# Designing a minibinder for a CGNR zinc finger protein

The target is a zinc finger CGNR domain-containing protein from Actinomycetes.

Target sequence: MPDLDRADLLLDLLNSAPVVGAGAGAGVDDLLDTDARAREWARSRGGAGTPVEAAHLRAARGVLQEVVRDRRPAADLQPFVDGVTWRPEIGAAGLRLYRHTGAAGDADRLLAVAAVLAWGALAERMPGRLRPCANGECHLFLLDRSRANTARWCSMRSCGNRMKARRHHARETPGTTGSGTP

Starting binder sequence: SAKKAYEEGKKLYKEAQGDKLLDFFIEASRKNYKKKGLKSEAEQDAALAKLMKEIYESYKKKKKQ

This is the structural model for those sequences.
């Protein structure tokens, strides 16, 4: 099994707490902050949708984000994947590797394990391609799959929305041009 | 007390998940609770104790299988 297949899961996890709003109204919209939100996030990605799973995902996210920012050693990811093994199977189409753990059905850990393994695969196979957005106030990360490997921004749409976003509904506080950042 | 429950929860967590994950788990959980309005250490300790016990009970249930 190539863990690169879960690079989208890794990016989704790294980017699950984006900054929204601008200036003094800016804040973090953490998609994993309640059990209900974490359940929906996890279940749509093949997870169990439990509070225990959410706690593991938050822990893995925190370490992964710091590792990608070069603020924490990659060795700190090891405990998240301790006990993971692979079982080879030979069939007509060749070799397949199936992931197993000693606790094998710990569904609460499977997504966090997959994200950490995806990081390891990316670090090995695509070095230098996973990086934080160059905007220091942006909390997002990007994976540059282009030949030039020069992308600096997570995306203009996401970064633009966070930096210039006005409240969608003007009932509570108006967005003003004088308080926004470009 | 919330602190006593928290210290007991840490022992249960370690039995279920090992020592190496504990600090990462606590750090992430406290950060999350602070964002949700649990500002005091006692409130955070109580929430952590409950979650760590839940993790332990899940582990015990699977071990009996």
């Amino acid at each position: 099994m190539p863990d690169l297949d879960r690079a989208d899961l890794l990016l989704d996890l790294l980017n699950s707490a984006p900054v929204v709003g601008a200036g003094a109204g800016a804040g973090v919209d953490d998609l994993l902050d309640t059990d209900a939100r974490a359940r929906e996030w996890a279940r749509s990605r093949g997870g169990a949708g439990t509070p225990v799973e959410a706690a593991h995902l938050r822990a893995a996210r925190g370490v992964l984000q710091e590792v990608v920012r070069d603020r924490r050693p990659a060795a700190d990811l090891q405990p998240f994947v301790d006990g993971v093994t692979w079982r080879p199977e030979i069939g007509a189409a060749g070799l397949r590797l199936y992931r197993h753990t000693g606790a094998a059905g710990d569904a609460d850990r499977l997504l966090a394990v997959a994200a950490v393994l995806a990081w390891g695969a990316l670090a090995e196979r695509m070095p230098g391609r996973l990086r934080p957005c160059a905007n220091g106030e942006c909390h997002l990360f990007l994976l540059d799959r282009s030949r030039a490997n020069t992308a600096r921004w997570c995306s203009m749409r996401s970064c633009g929305n966070r930096m210039k976003a006005r409240r969608h509904h003007a009932r509570e506080t108006p967005g003003t041009t004088g308080s926004g950042t470009p | 007390s919330a602190k006593k429950a928290y210290e007991e929860g840490k022992k249960l967590y370690k039995e279920a998940q090992g020592d190496k994950l504990l600090d990462f788990f606590i750090e992430a959980s406290r950060k999350n609770y602070k964002k949700k309005g649990l500002k005091s250490e006692a409130e955070q300790d109580a929430a952590l104790a409950k979650l760590m016990k839940e993790i332990y009970e899940s582990y015990k249930k699977k071990k009996k299988q």

All structures and binding effects here are computed predictions, not experimental measurements.

## Step 1: L21A, N32Q, K62R

Problem: How does the starting binder, our first parent, respond to L21A and N32Q in helix 2 with K62R in helix 3?

Solution: The combination is predicted to be damaging. Binder L21 rests against target P79 and F80, whereas alanine only grazes P79. Q32 preserves the hydrogen bond to the target's D33 backbone. R62 keeps the salt bridge to target D106 but loses that to D108. Either loss could contribute, and the parent stays.

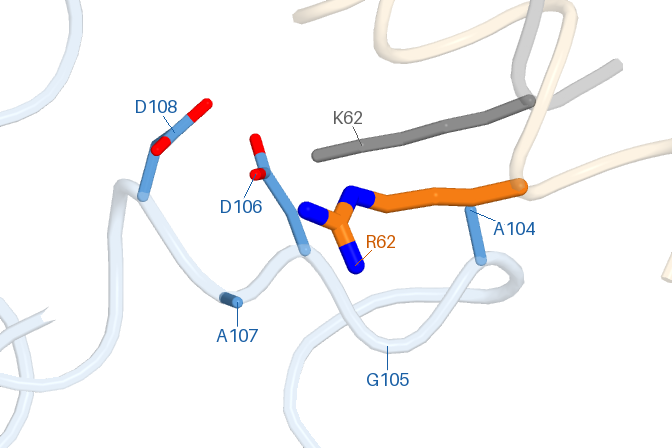
K62R near target D106 and D108, with the old side chain gray, the new one orange and target residues blue. Dashes in these pictures mark polar contacts in a single prediction; a bond that most other predictions lack is treated as absent in the text.

## Step 2: S29N

Problem: What does S29N do in binder helix 2?

Solution: It is predicted to be beneficial. Serine had no lasting contact with the target. Asparagine lies against target A55 and hydrogen bonds to its backbone and to R58, so the longer polar side chain probably reaches partners that serine cannot. This design becomes the parent.

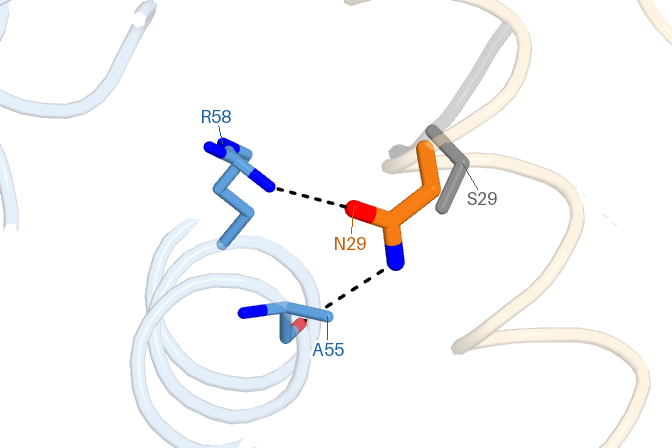
S29N beside target A55 and R58.

## Step 3: F24H, N32D, L51W

Problem: What follows from combining F24H, N32D and L51W?

Solution: The predicted effect is strongly negative, and no reliable binding arrangement emerges. In the parent, F24 nestles among target V63, D76 and F80, N32 bonds to the D33 backbone, and L51 touches A55. Histidine is more polar than phenylalanine, aspartate brings negative charge near D33, and tryptophan adds bulk. Any of these might be responsible.

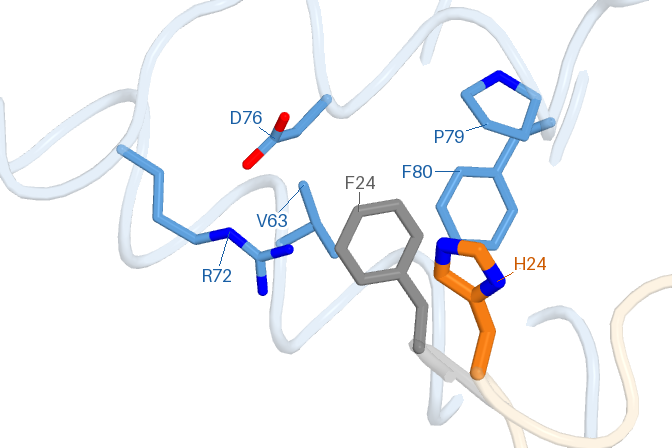
F24H among target V63, R72, D76, P79 and F80.

## Step 4: L21S, F25H

Problem: How does helix 2 fare with L21S and F25H?

Solution: The pair is predicted to be highly deleterious, leaving the binder's placement uncertain. The parent's L21 covers target P79 and F80, while its F25 covers A55 and H56. Making both polar probably weakens a hydrophobic face that benefits from being buried.

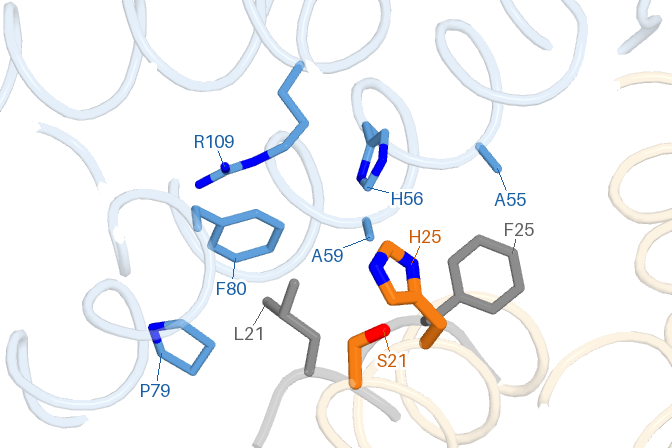
L21S and F25H near target A55, H56, P79 and F80.

## Step 5: N32G, K36I

Problem: What happens with N32G and K36I, farther along helix 2?

Solution: They are predicted to be very damaging, with no dependable model of the complex. Binder N32 had bonded to the target's D33 backbone and touched R58, and K36 had leaned on D33. Glycine removes the amide and can loosen a helix, while isoleucine offers this polar loop no hydrogen bonding group. Both are plausible causes.

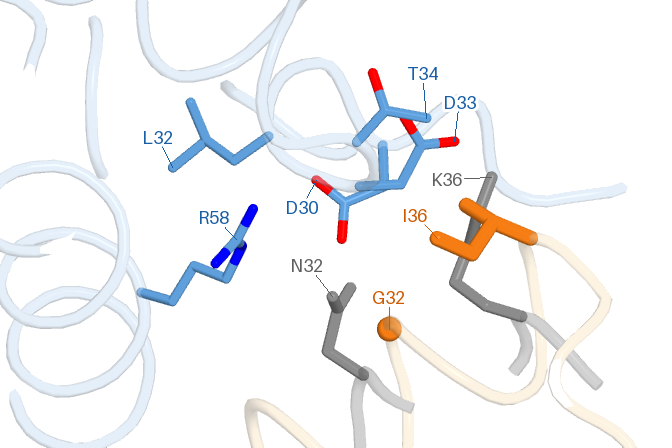
N32G and K36I near target D30, D33 and R58.

## Step 6: F24H, F25L, K62F

Problem: What is the effect of F24H, F25L and K62F together?

Solution: The predicted effect is markedly negative. Binder H24 keeps target V63 and hydrogen bonds to R72, but gives up D76 and F80. L25 retains target A55 and H56 and adds A59. F62 lies against target T101, G102 and D106, but cannot form lysine's salt bridge. The new contacts apparently fail to repay the lost aromatic packing and charge pairing.

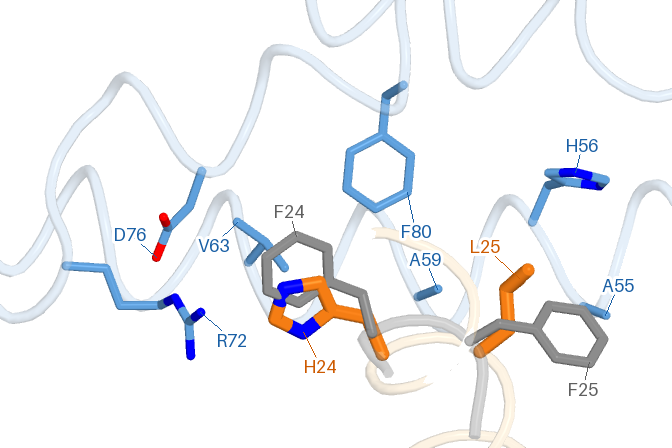
F24H and F25L near target A55, H56, A59, V63, R72 and F80.

## Step 7: Q17Y, F24K, K64N

Problem: How do Q17Y, F24K and K64N change the prediction?

Solution: This set is predicted to be severely deleterious, and the binder cannot be placed reliably. The parent's Q17 touches target H56 and hydrogen bonds to R109, while K64 has no regular partner. F24K is a likely culprit, since it puts a charge where a ring met target V63 and F80, but it is not tested alone.

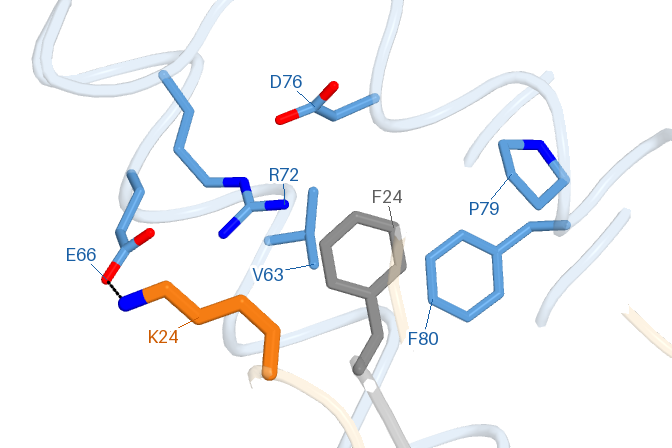
F24K among target V63, R72, D76 and F80.

## Step 8: L21D, N29Q

Problem: What comes of pairing L21D with N29Q?

Solution: A large negative effect is predicted, with no trustworthy docking arrangement. Aspartate at binder position 21 would face the nonpolar target residues P79 and F80, where burying a charge is costly. Glutamine lengthens side chain 29 and may disturb its hydrogen bonds to target A55 and R58.

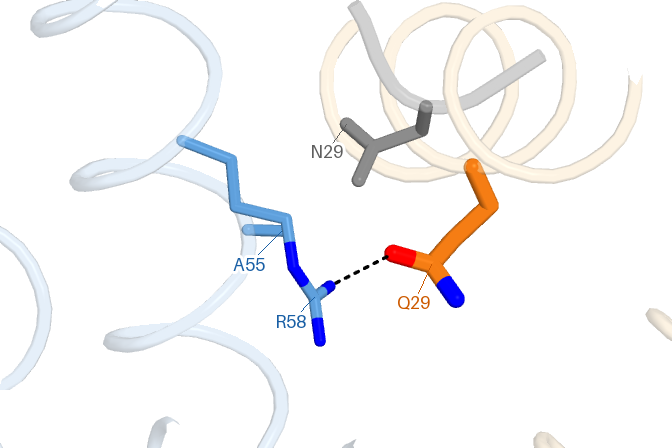
N29Q beside target A55 and R58.

## Step 9: N29E, K36Q

Problem: How does the parent respond to N29E and K36Q?

Solution: Together they are predicted to be highly advantageous. Binder E29 stays against target A55 and trades asparagine's hydrogen bonds for a salt bridge with R58. Q36 hydrogen bonds to the target's D33 backbone, where lysine merely touched the residue. Both suit their polar partners, though this comparison cannot divide the credit. The new parent carries both.

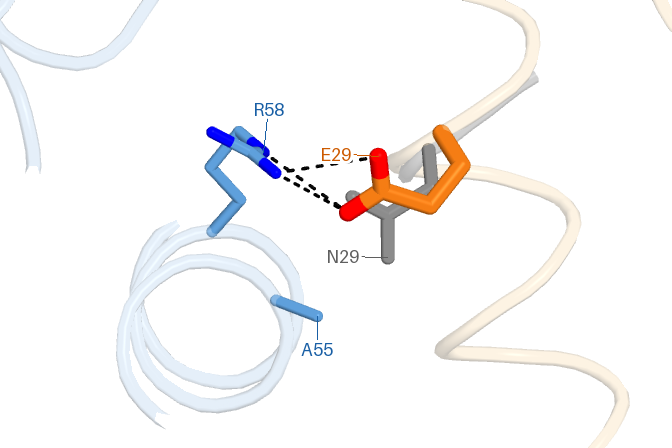
N29E beside target A55 and R58.

## Step 10: S58Q, K62R

Problem: What do S58Q and K62R do in helix 3?

Solution: They are predicted to be strongly damaging. Binder S58 only brushed target V52 and D108, and glutamine settles against V52. K62 paired with both target D106 and D108, but arginine holds only D108. As in step 1, keeping the positive charge does not preserve lysine's contacts, which may explain the decline.

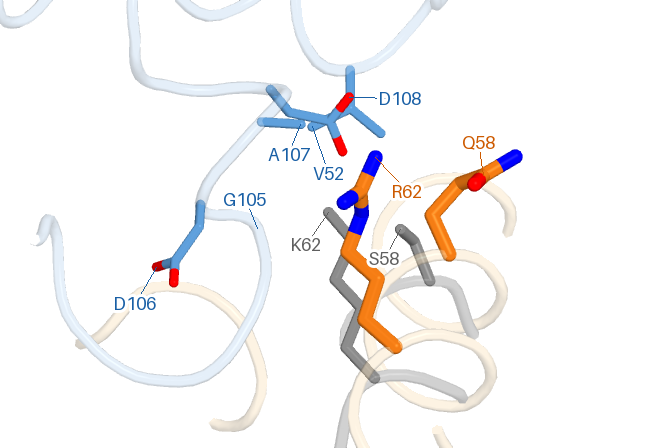
S58Q and K62R near target V52, D106 and D108.

## Step 11: E29N

Problem: With Q36 in place, what does E29N alone do?

Solution: The substitution is predicted to be deleterious. Asparagine restores the hydrogen bonds to the target's A55 backbone and R58, but surrenders the salt bridge. In this background, the charge pair appears to be worth more, and the parent keeps E29.

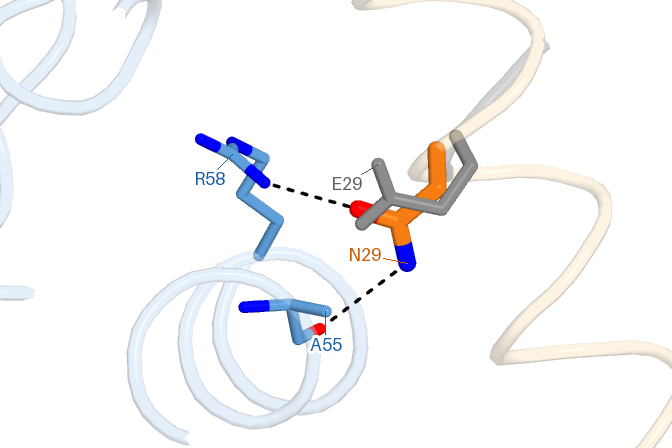
E29N next to target A55 and R58.

## Step 12: E29D, N32S

Problem: What happens when E29D and N32S shorten two side chains?

Solution: The predicted effect is sharply negative. Binder D29 still pairs with target R58 but no longer touches A55. S32 retains the bond to the target's D33 backbone, yet loses close packing with D33 and R58. Binder K35 also loses its salt bridge to target D30. Keeping polar bonds seems insufficient when the fit around them loosens.

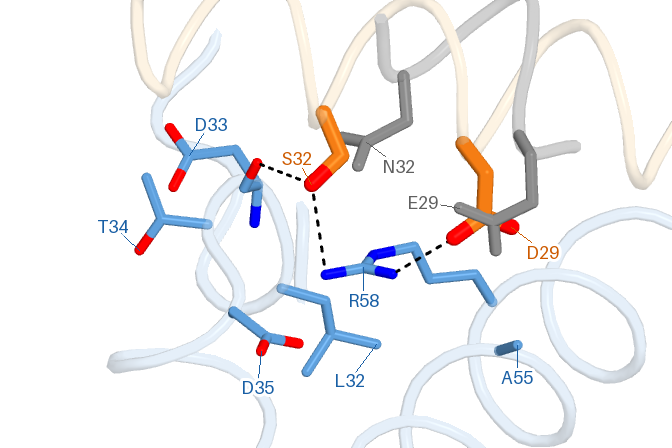
E29D and N32S near target D33, A55 and R58.

## Step 13: K20Y, N32D, I55V

Problem: How does the combination of K20Y, N32D and I55V fare?

Solution: It is predicted to be very deleterious, and the modelled placement is unreliable. The parent's K20 lies over target P79 and forms a salt bridge with D82, which tyrosine cannot do. D32 lacks the amide to donate a hydrogen bond to the target's D33 backbone. I55V trims a side chain touching target V52. Their separate effects are unresolved.

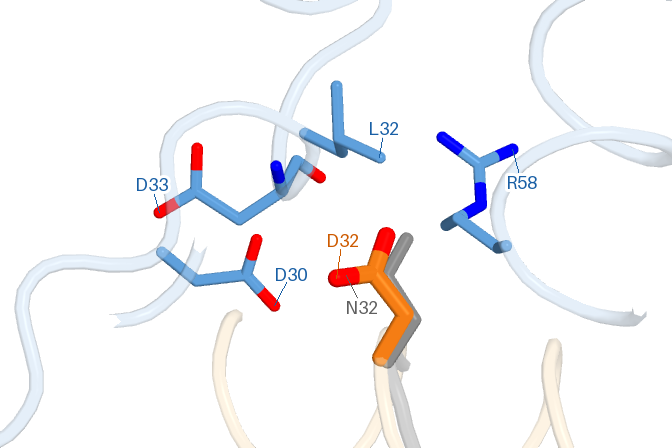
N32D near target D30, D33 and R58, with the variant overlaid on the parent's pose.

## Step 14: L21M

Problem: What does the conservative substitution L21M do?

Solution: It is predicted to be damaging. Methionine meets target P79 and F80 just as leucine does, so the contacts do not explain the result. Leucine's branched, less flexible shape may simply fit better.

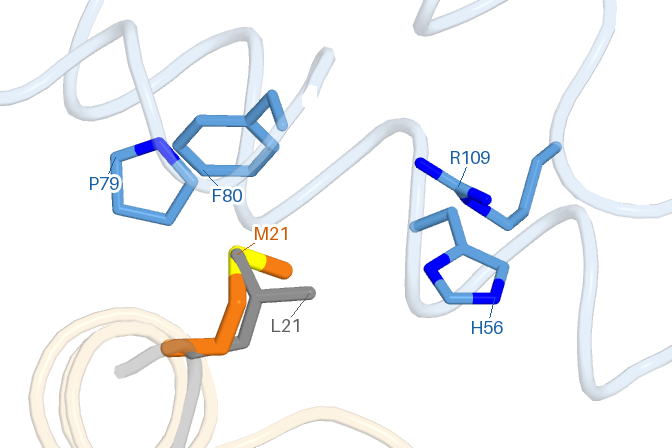
L21M beside target P79 and F80.

## Step 15: E29L, K62S

Problem: What results from E29L with K62S?

Solution: The predicted effect is heavily negative, and no convincing complex forms in the model. Binder E29 had paired with target R58, and K62 with D106 and D108. Neither replacement is charged, so the binder probably loses anchors on both helices at once.

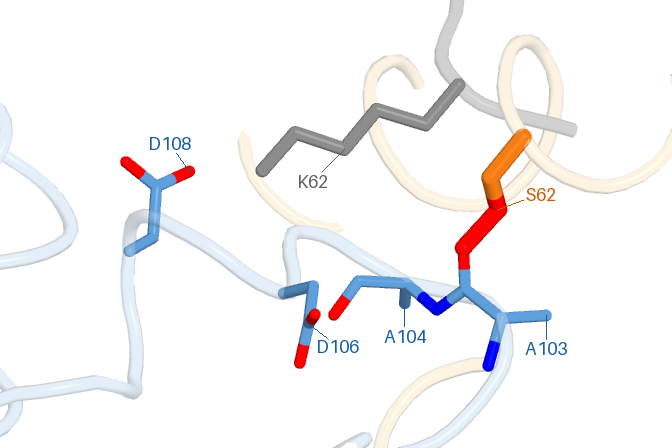
K62S near target D106 and D108.

## Step 16: I55Y

Problem: How does I55Y affect helix 3?

Solution: Tyrosine is predicted to be deleterious. It keeps isoleucine's contact with target V52, reaches H56 and D106, and hydrogen bonds to D106. Meanwhile, binder K62 loses its salt bridge to target D108, and E54 leaves target P51. The large ring may displace its neighbors, although the contacts give no clear cause.

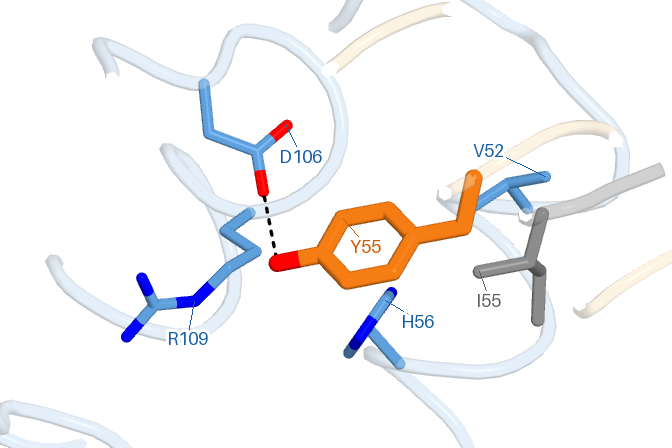
I55Y among target V52, H56, D106 and R109.

## Step 17: E29N, I55V, S58Q

Problem: What happens when E29N is combined with I55V and S58Q?

Solution: The trio is predicted to be advantageous and is carried forward. Binder N29 exchanges the salt bridge for hydrogen bonds to the target's A55 backbone and R58. V55 touches target H56 as well as V52, while Q58, like serine, only skims V52 and D108. Binder Y13 and F25 also engage target H56, and Q17 bonds to R109, although K62 loses its bridge to D108.

Since E29N alone was unfavorable in step 11, the gain appears to come from I55V, S58Q or both in this setting. Smaller valine may let the helices settle closer around target H56.

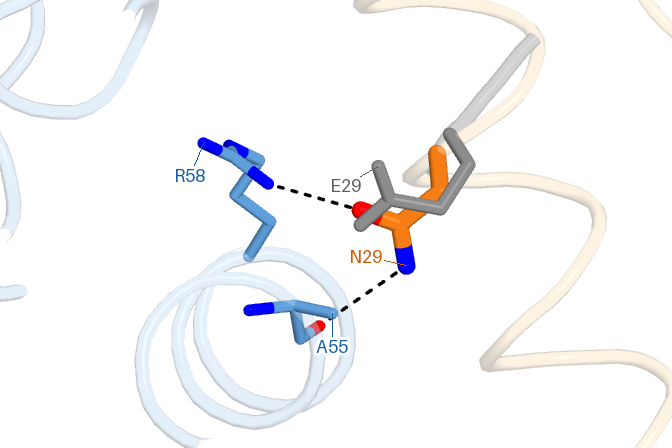
E29N alongside target A55 and R58.

## What the predictions favor

The best design overall comes from step 17. It carries S29N, K36Q, I55V and S58Q, has a confidently modelled interface, and is predicted to be a large improvement on the start.

Final binder sequence: SAKKAYEEGKKLYKEAQGDKLLDFFIEANRKNYKKQGLKSEAEQDAALAKLMKEVYEQYKKKKKQ

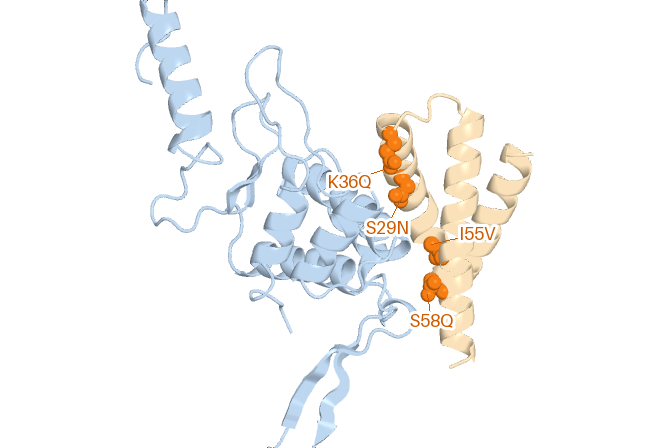
The final complex, with the target pale blue, the binder pale orange and side chains that differ from the start as orange spheres.

The predictions favor a hydrophobic face on binder helix 2: L21 against target P79 and F80, F24 against V63 and F80, and F25 against A55 and H56. Every variant with a polar or charged residue at these positions fares poorly, though always alongside other substitutions. Even methionine falls short at position 21.

Around that face, they favor polar side chains of the right length. Binder position 29 suits asparagine or glutamate facing target A55 and R58, depending on the rest of the sequence. Amides at binder positions 32 and 36 bond to the target's D33 backbone. The binder's K20, E27 and K35 complement target D82, R72 and D30, respectively, while Y13 and Q17 hydrogen bond to H56 and R109.

On binder helix 3, they favor a compact hydrophobic residue at position 55 beside target V52, and retaining lysine at 62 near the acidic D106 and D108. They argue against tyrosine at binder position 55 and, with less certainty because other substitutions came along, against aspartate, glycine or serine at 32.